# Fitting a minibinder to the helical face of a Bacillus zinc-finger protein

The surface this binder covers is mostly helical. One stretch of the target presents valines, leucines and an alanine among charged side chains, and a helix near the C-terminus extends the patch with more leucines and a glutamate. The target is a zinc-finger-containing protein from the Bacillus cereus group, possibly a single domain of it, and the binder is a 63-residue miniprotein.

Target sequence: MSKIEIPEVCPYCGNGVVFTSAEELYRQKKYANIKIYLCRNCTASVGVHKGTNRPLGVMATKEMKVLKRACHDLFDVTWKSGILHRNTAYGRLSDLLGIPRAECHIGYFKTDMLLKTLEILANPDWYKKSA

Starting binder: QNFFDEVEVDFKGKKMTGLEFLAYIILKKNPEKMAKRIKEAAEKLGYDWGKVLYEEVIKKLKQ

Here is the predicted structure of the unmutated complex.
């Protein structure tokens, strides 16, 4: 997996990025101690690893975050339920998407890949081996 | 569950909730099958948002 660079310019609107509290974005106390990189113009953001300034992934718009949450909720069912190990589940997803396993992390996906992933995960048999 | 109702998105110039946005995206595919699958998966993990999404999609298909 490639190292994620610290965002300085919003990839969606070109405005500056600030390092701030997620409470600024979501306006709720439960986010006060969570740090993010935020574009104040278009509200795209990305979180960081706890206690660091290292981005967890790429800047995501609110639309992308909705898609990421839905994809994660649906994907995680397969390994949290015990059907597959998490690494195996990502292997199956990467094969279906036609990308290398090393590039297959939902948190790094942009909108087009998130939509492809959601369509795959809506198939009730997506995680099963092909005959 | 709270995230999908709490987030507001601008999509094609219209403001909507995250759940309304998901319903919009799903309507472009196999919406009833996709919504039912999502509902079932989310319910197994204790998420309410899948049921609400399913109801929104079915409502829109009847229009």
């Amino acid at each position: 997996m490639s190292k994620i660079e610290i965002p300085e310019v919003c990839p969606y609107c070109g405005n500056g990025v600030v390092f701030t509290s997620a409470e600024e974005l979501y306006r709720q106390k439960k986010y006060a101690n969570i740090k993010i990189y935020l574009c104040r113009n278009c509200t795209a953001s990305v979180g960081v690893h706890k206690g660091t300034n290292r981005p967890l992934g790429v800047m995501a718009t609110k639309e992308m975050k909705v898609l990421k949450r839905a994809c994660h909720d649906l994907f995680d069912v397969t390994w949290k339920s015990g059907i597959l190990h998490r690494n195996t589940a990502y292997g199956r997803l990467s094969d279906l998407l036609g990308i290398p396993r090393a590039e297959c992390h939902i948190g790094y996906f942009k909108t087009d890949m998130l939509l492809k992933t959601l369509e795959i995960l809506a198939n009730p048999d997506w995680y099963k081996k092909s005959a | 569950q709270n995230f999908f109702d709490e987030v507001e998105v601008d999509f094609k110039g219209k403001k909507m909730t995250g759940l309304e946005f998901l319903a919009y995206i799903i309507l472009k595919k196999n919406p009833e099958k996709m919504a039912k699958r999502i509902k079932e998966a989310a319910e197994k993990l204790g998420y309410d948002w899948g049921k609400v999404l399913y109801e929104e999609v079915i409502k829109k298909l009847k229009q």

Every structure and binding outcome described here is a computer prediction, not a measurement. Each variant is made from the best design so far, the current lead, and compared with it. Replacements are always in the binder.

## Contacts along the target's central stretch

The first variant combines E8Q, A41S and Y47K. In the starting binder, E8 in the first strand grazes target K62, A41 in the second helix lies lightly against target L74 and V77, and Y47 in the following loop rests on target D73. Predicted affinity falls, and the starting design remains the lead. The variant cannot be placed reliably, so its contacts are unknown. Adding polarity beside a hydrophobic patch and removing a ring are both plausible costs, but they cannot be separated.

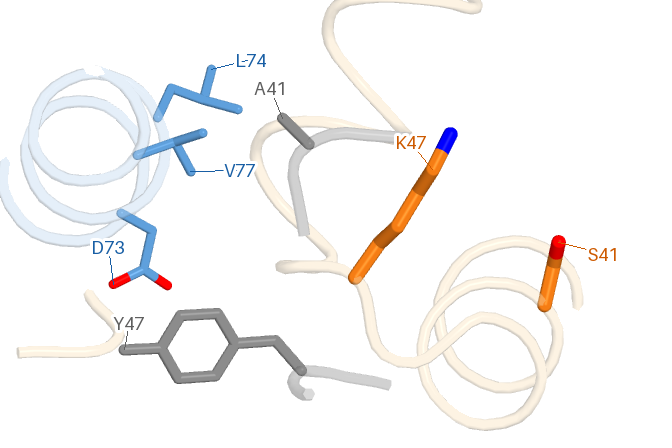
A41S and Y47K near target D73, L74 and V77, overlaid on the earlier pose, with old side chains gray, new ones orange and target residues blue. In every panel, a dashed line is a polar contact in that particular model; the description keeps to bonds found in a majority of the models.

Next come F4D, V9H and W49K. F4, in the opening loop, covers target V66, R69 and A70, while V9 in the strand leans on target K62 and E63. W49, in the third helix, contacts target A70 and D73 and hydrogen-bonds to the latter. The calculation strongly disfavors this variant, and it is dropped. No dependable pose emerges. Trading large aromatic groups for charges probably strips away nonpolar contact, though no single replacement can be blamed.

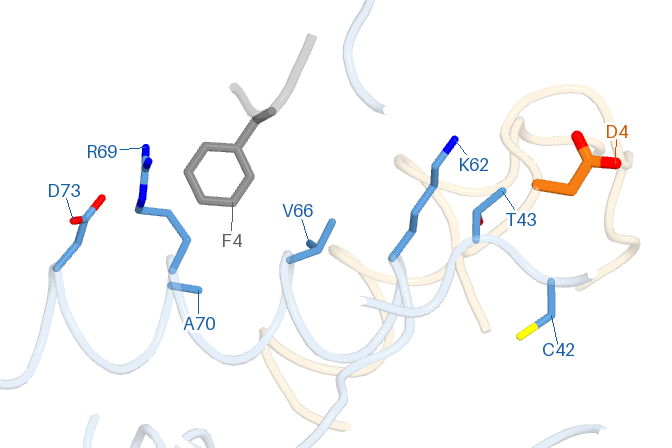
F4D overlaid on the earlier pose, with target residues including V66, R69 and A70.

F11Y adds a hydroxyl to a strand residue that only brushes target E63. Predicted affinity is essentially unchanged, so F11 stays. The tyrosine is just as peripheral as the phenylalanine, and some contacts of the second helix shift with no net benefit.

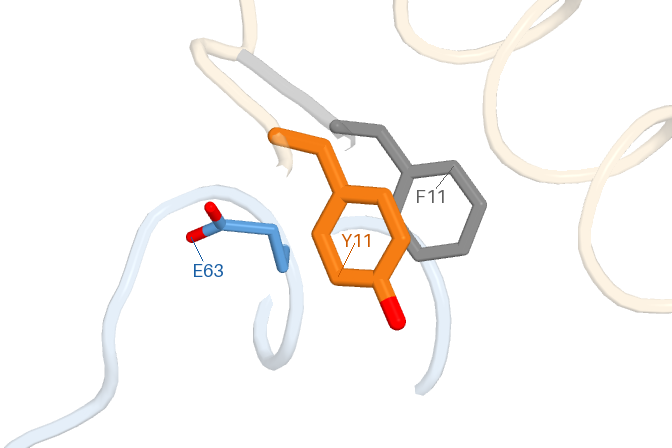
F11Y beside target E63.

## The loop after the first helix, and the helices on either side

K29I replaces a loop lysine that lies against target E119 and forms a salt bridge with it. Computed binding holds steady, and the lead is kept. The isoleucine hardly reaches E119, which suggests the salt bridge is worth little. Exposed charge pairs often are, because water competes for both partners.

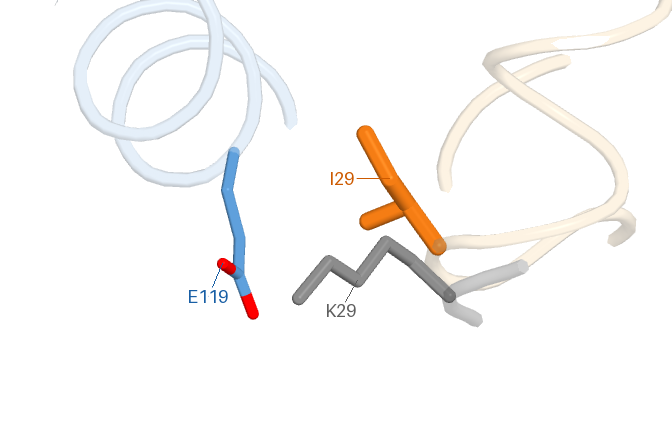
K29I beside target E119.

G18P alters a glycine in the first helix that sits at the edge of contact with target V66. The predicted effect is negative, and the glycine is retained. The variant has no trustworthy pose. Proline lacks a backbone NH and adds a rigid ring, so it may disturb the helix or crowd the target.

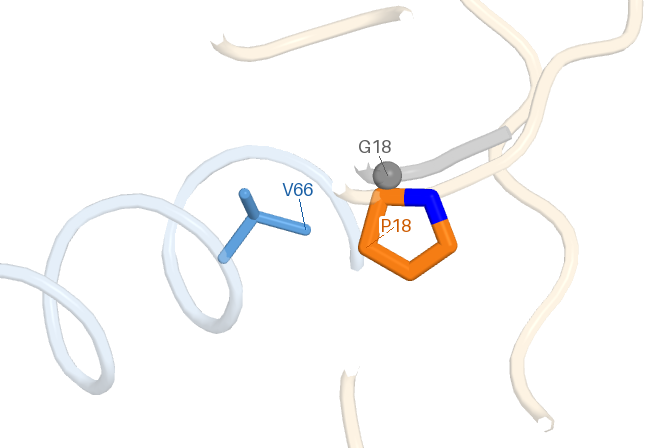
G18P near target V66.

E6R, A41V and L45M are tried together. E6, in the opening loop, skims target Q28, K30 and Y31. In the second helix, A41 is in light contact with target L74 and V77, and L45 rests on V77. Predicted affinity stays about level, and none is adopted. V41 now sits against target L74, V77 and P124, and M45 reaches target K80, but R6 finds no stable partner. The extra packing may be worth little, or it may be offset by the change at position 6.

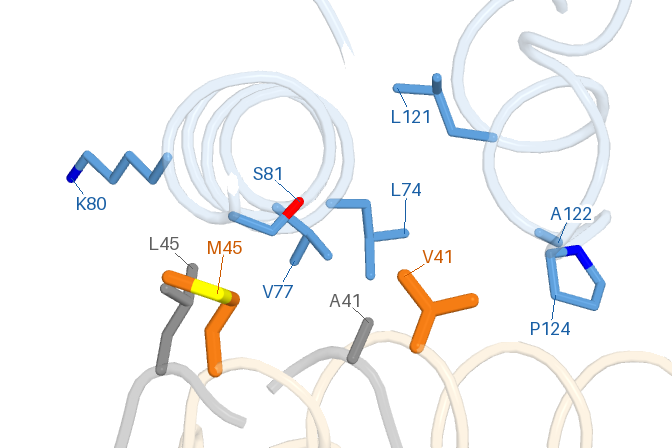
A41V and L45M among target residues including L74, V77, K80 and P124.

Y47F removes the hydroxyl from the loop tyrosine lying on target D73. The calculation shows no real preference, so Y47 stays. The phenylalanine keeps the same contact, implying that the hydroxyl contributes little.

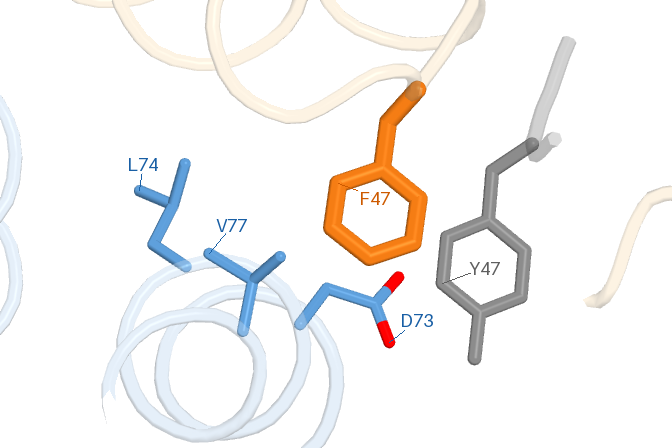
Y47F with target D73, L74 and V77.

The next variant carries L19I, R37Q and L45R. L19, in the first helix, has no lasting contact with the target. In the second helix, R37 lies along target A122, N123 and P124, and L45 meets target V77. Predicted affinity rises, and this becomes the current lead with all three replacements.

R45 contacts target L74 and V77 and hydrogen-bonds to the backbone of L74. Q37 keeps only target A122, and I19 remains away from the interface. Binder E8 also gains a backbone hydrogen bond to target K62. Arginine can lay its aliphatic stem on a nonpolar patch while its tip bonds to a carbonyl, which may help here, but the gain belongs to the set.

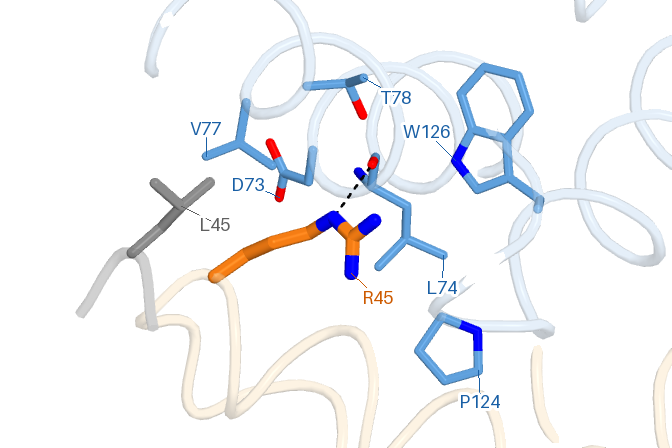
L45R with target residues including L74, V77 and T78.

F21K, I25V and M34Y follow. In the first helix, F21 covers target E63, V66 and L67, and I25 meets target L115. M34, in the second helix, contacts target L118 and E119. Computed binding goes down sharply, and the variant is discarded. Its placement is too uncertain to read contacts from. A lysine facing V66 and L67 is a likely liability, although the shorter valine or bulkier tyrosine could also contribute.

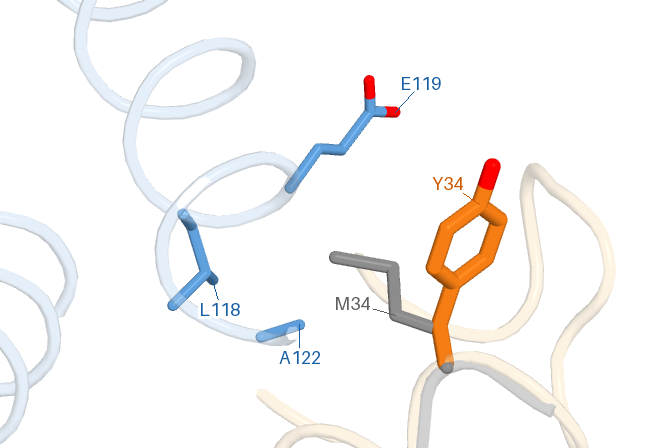
M34Y overlaid on the earlier pose, near target L118, E119 and A122.

## The first strand and the flanking loops

D10E lengthens an acidic strand residue that just reaches target E63. The predicted effect is neutral, and the lead stands. The glutamate keeps the same charge and the same faint contact.

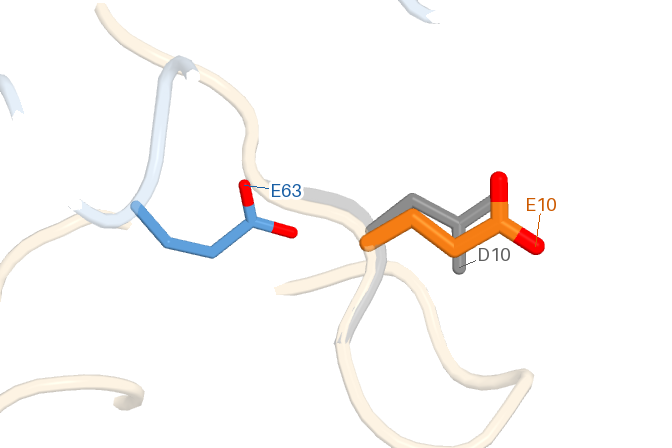
D10E beside target E63.

K29Y returns to the loop lysine that is salt-bridged to target E119. Predicted affinity is higher, and Y29 joins the current lead. The tyrosine makes only glancing contact with target L115 and E119, and the backbone hydrogen bond from binder E8 is lost, so the contacts do not explain the gain well. Since isoleucine made no difference on an earlier lead, removing the charge is probably not enough. A broad ring may shelter this edge better.

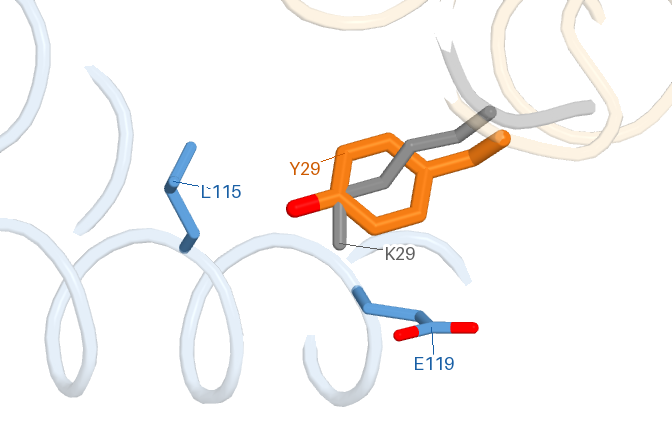
K29Y with target L115 and E119.

V9L enlarges the strand residue that leans on target K62 and E63. Computed binding scarcely moves, and the replacement is not taken up. Leucine keeps both partners, the E8 backbone bond returns, and binder F11 settles closer to E63. The site appears to have room for either side chain.

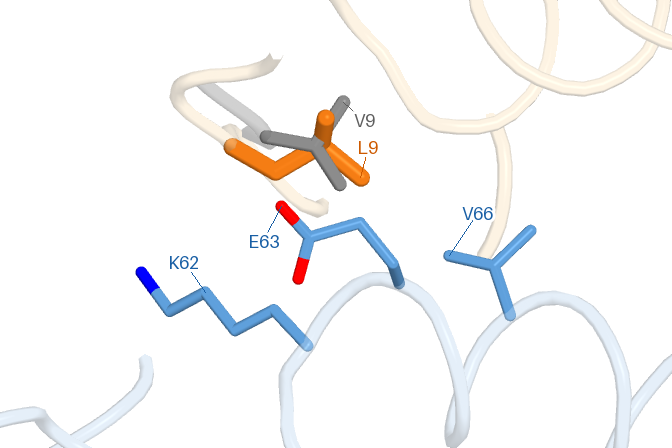
V9L with target K62, E63 and V66.

Another variant joins E6F, V9T and Q37S. In the current lead, E6 forms a salt bridge with target K30, V9 lies against target K62 and E63, and Q37 contacts target A122. Predicted affinity is lower, so the lead is unchanged. F6 spreads over target Y26, Q28, K30 and Y31, while T9 and S37 keep their predecessors' partners. More contact is therefore no guarantee of improvement. The lost salt bridge or the more polar residue at position 9 might be responsible, but neither is tested alone.

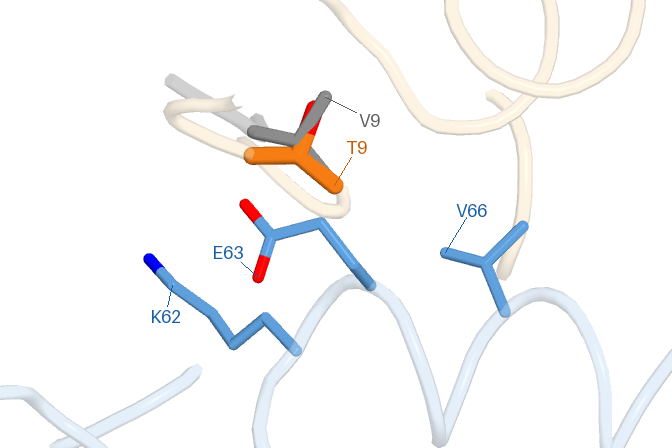
V9T with target K62, E63 and V66.

V7I, V9L and Q37R are then combined. V7, in the opening loop, touches target K62 and V66, V9 touches K62 and E63, and Q37 touches target A122. The calculation rates the variant about equal to the lead, which is kept. I7 extends to target Y26, and L9 and R37 retain the existing partners. Restoring arginine at no evident cost hints that position 37 is permissive.

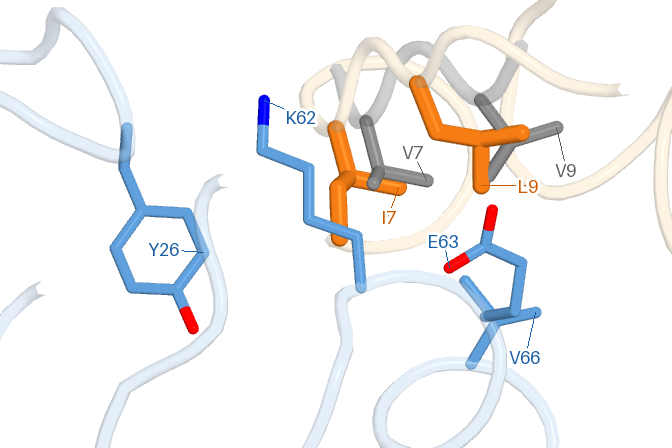
V7I and V9L with target Y26, K62, E63 and V66.

## The region around target D73 and V77

W49I replaces the third-helix tryptophan, which now spans target A70, D73 and L74 and hydrogen-bonds to D73. Predicted affinity falls steeply, and W49 is retained. The isoleucine only grazes D73, and binder R45 loses its hold on target L74. As a lone replacement, this is direct evidence for the position's importance in the model. The indole probably suits the site because it offers both a wide nonpolar face and an NH for hydrogen bonding, and isoleucine supplies neither.

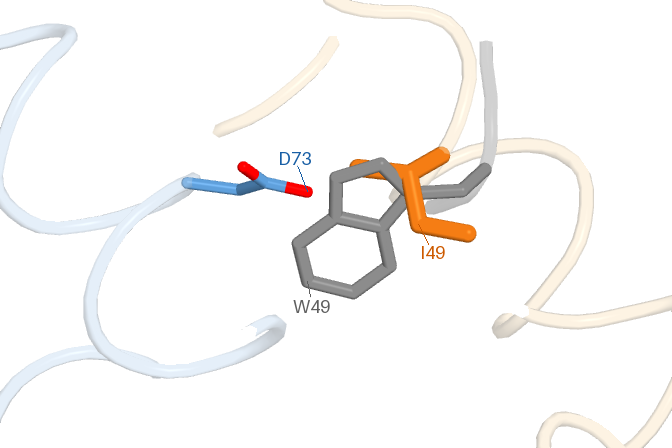
W49I near target D73, with the previous binder overlaid on the new pose.

V9L, D10E and R45L are applied together. V9 contacts target K62 and E63, and D10 brushes E63. R45 lies on target L74 and V77, hydrogen-bonding to the L74 backbone and to target T78. Computed binding goes up, and all three are carried forward.

L9 and E10 keep the same partners, while the restored L45 sits against target V77 and K80. The E8 backbone bond reappears, and binder L22 regains target A70. V9L and D10E were each neutral alone, which points toward leucine at 45 or a joint effect without settling the matter. Arginine's hydrogen bonds are evidently dispensable here, even though it arrived in a favored variant.

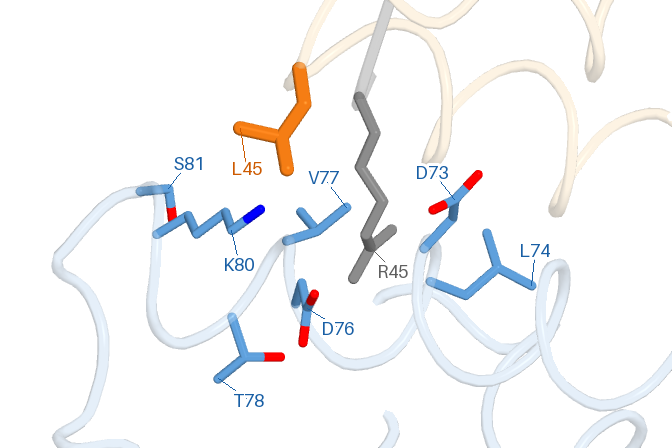
R45L with target residues including L74, V77, T78 and K80.

## The assembled interface

This last variant is the best overall, with a confidently modelled interface and much higher predicted affinity than the starting binder. It differs from the start by V9L, D10E, L19I, K29Y and R37Q.

Final binder: QNFFDEVELEFKGKKMTGIEFLAYIILKYNPEKMAKQIKEAAEKLGYDWGKVLYEEVIKKLKQ

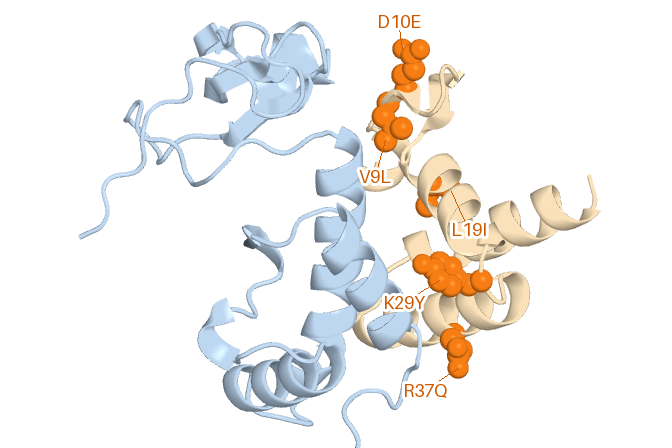
The final complex, with the target pale blue, the binder pale orange and side chains that differ from the start as orange spheres.

The predictions favor a continuous nonpolar cover over target V66, L67, A70, L74 and V77. The clearest requirement is binder W49, with its broad ring and hydrogen bond to target D73. F3, F4, F21 and L22 cover the neighboring surface and are best kept large and hydrophobic, although none was tested alone. I25, M34 and I38 extend that cover toward target L115, L118 and A122.

At the margins, the predictions favor tyrosine at binder position 29, and accept valine or leucine at 9 and either aromatic residue tried at 11 and 47. Position 45 accommodates several side chains with an aliphatic portion to lay on target V77, with leucine in the best design. The calculation disfavors proline at 18, shrinking W49 to isoleucine, and combinations that put charges in place of the interface's aromatic residues. An added contact or salt bridge should not be assumed to raise predicted affinity.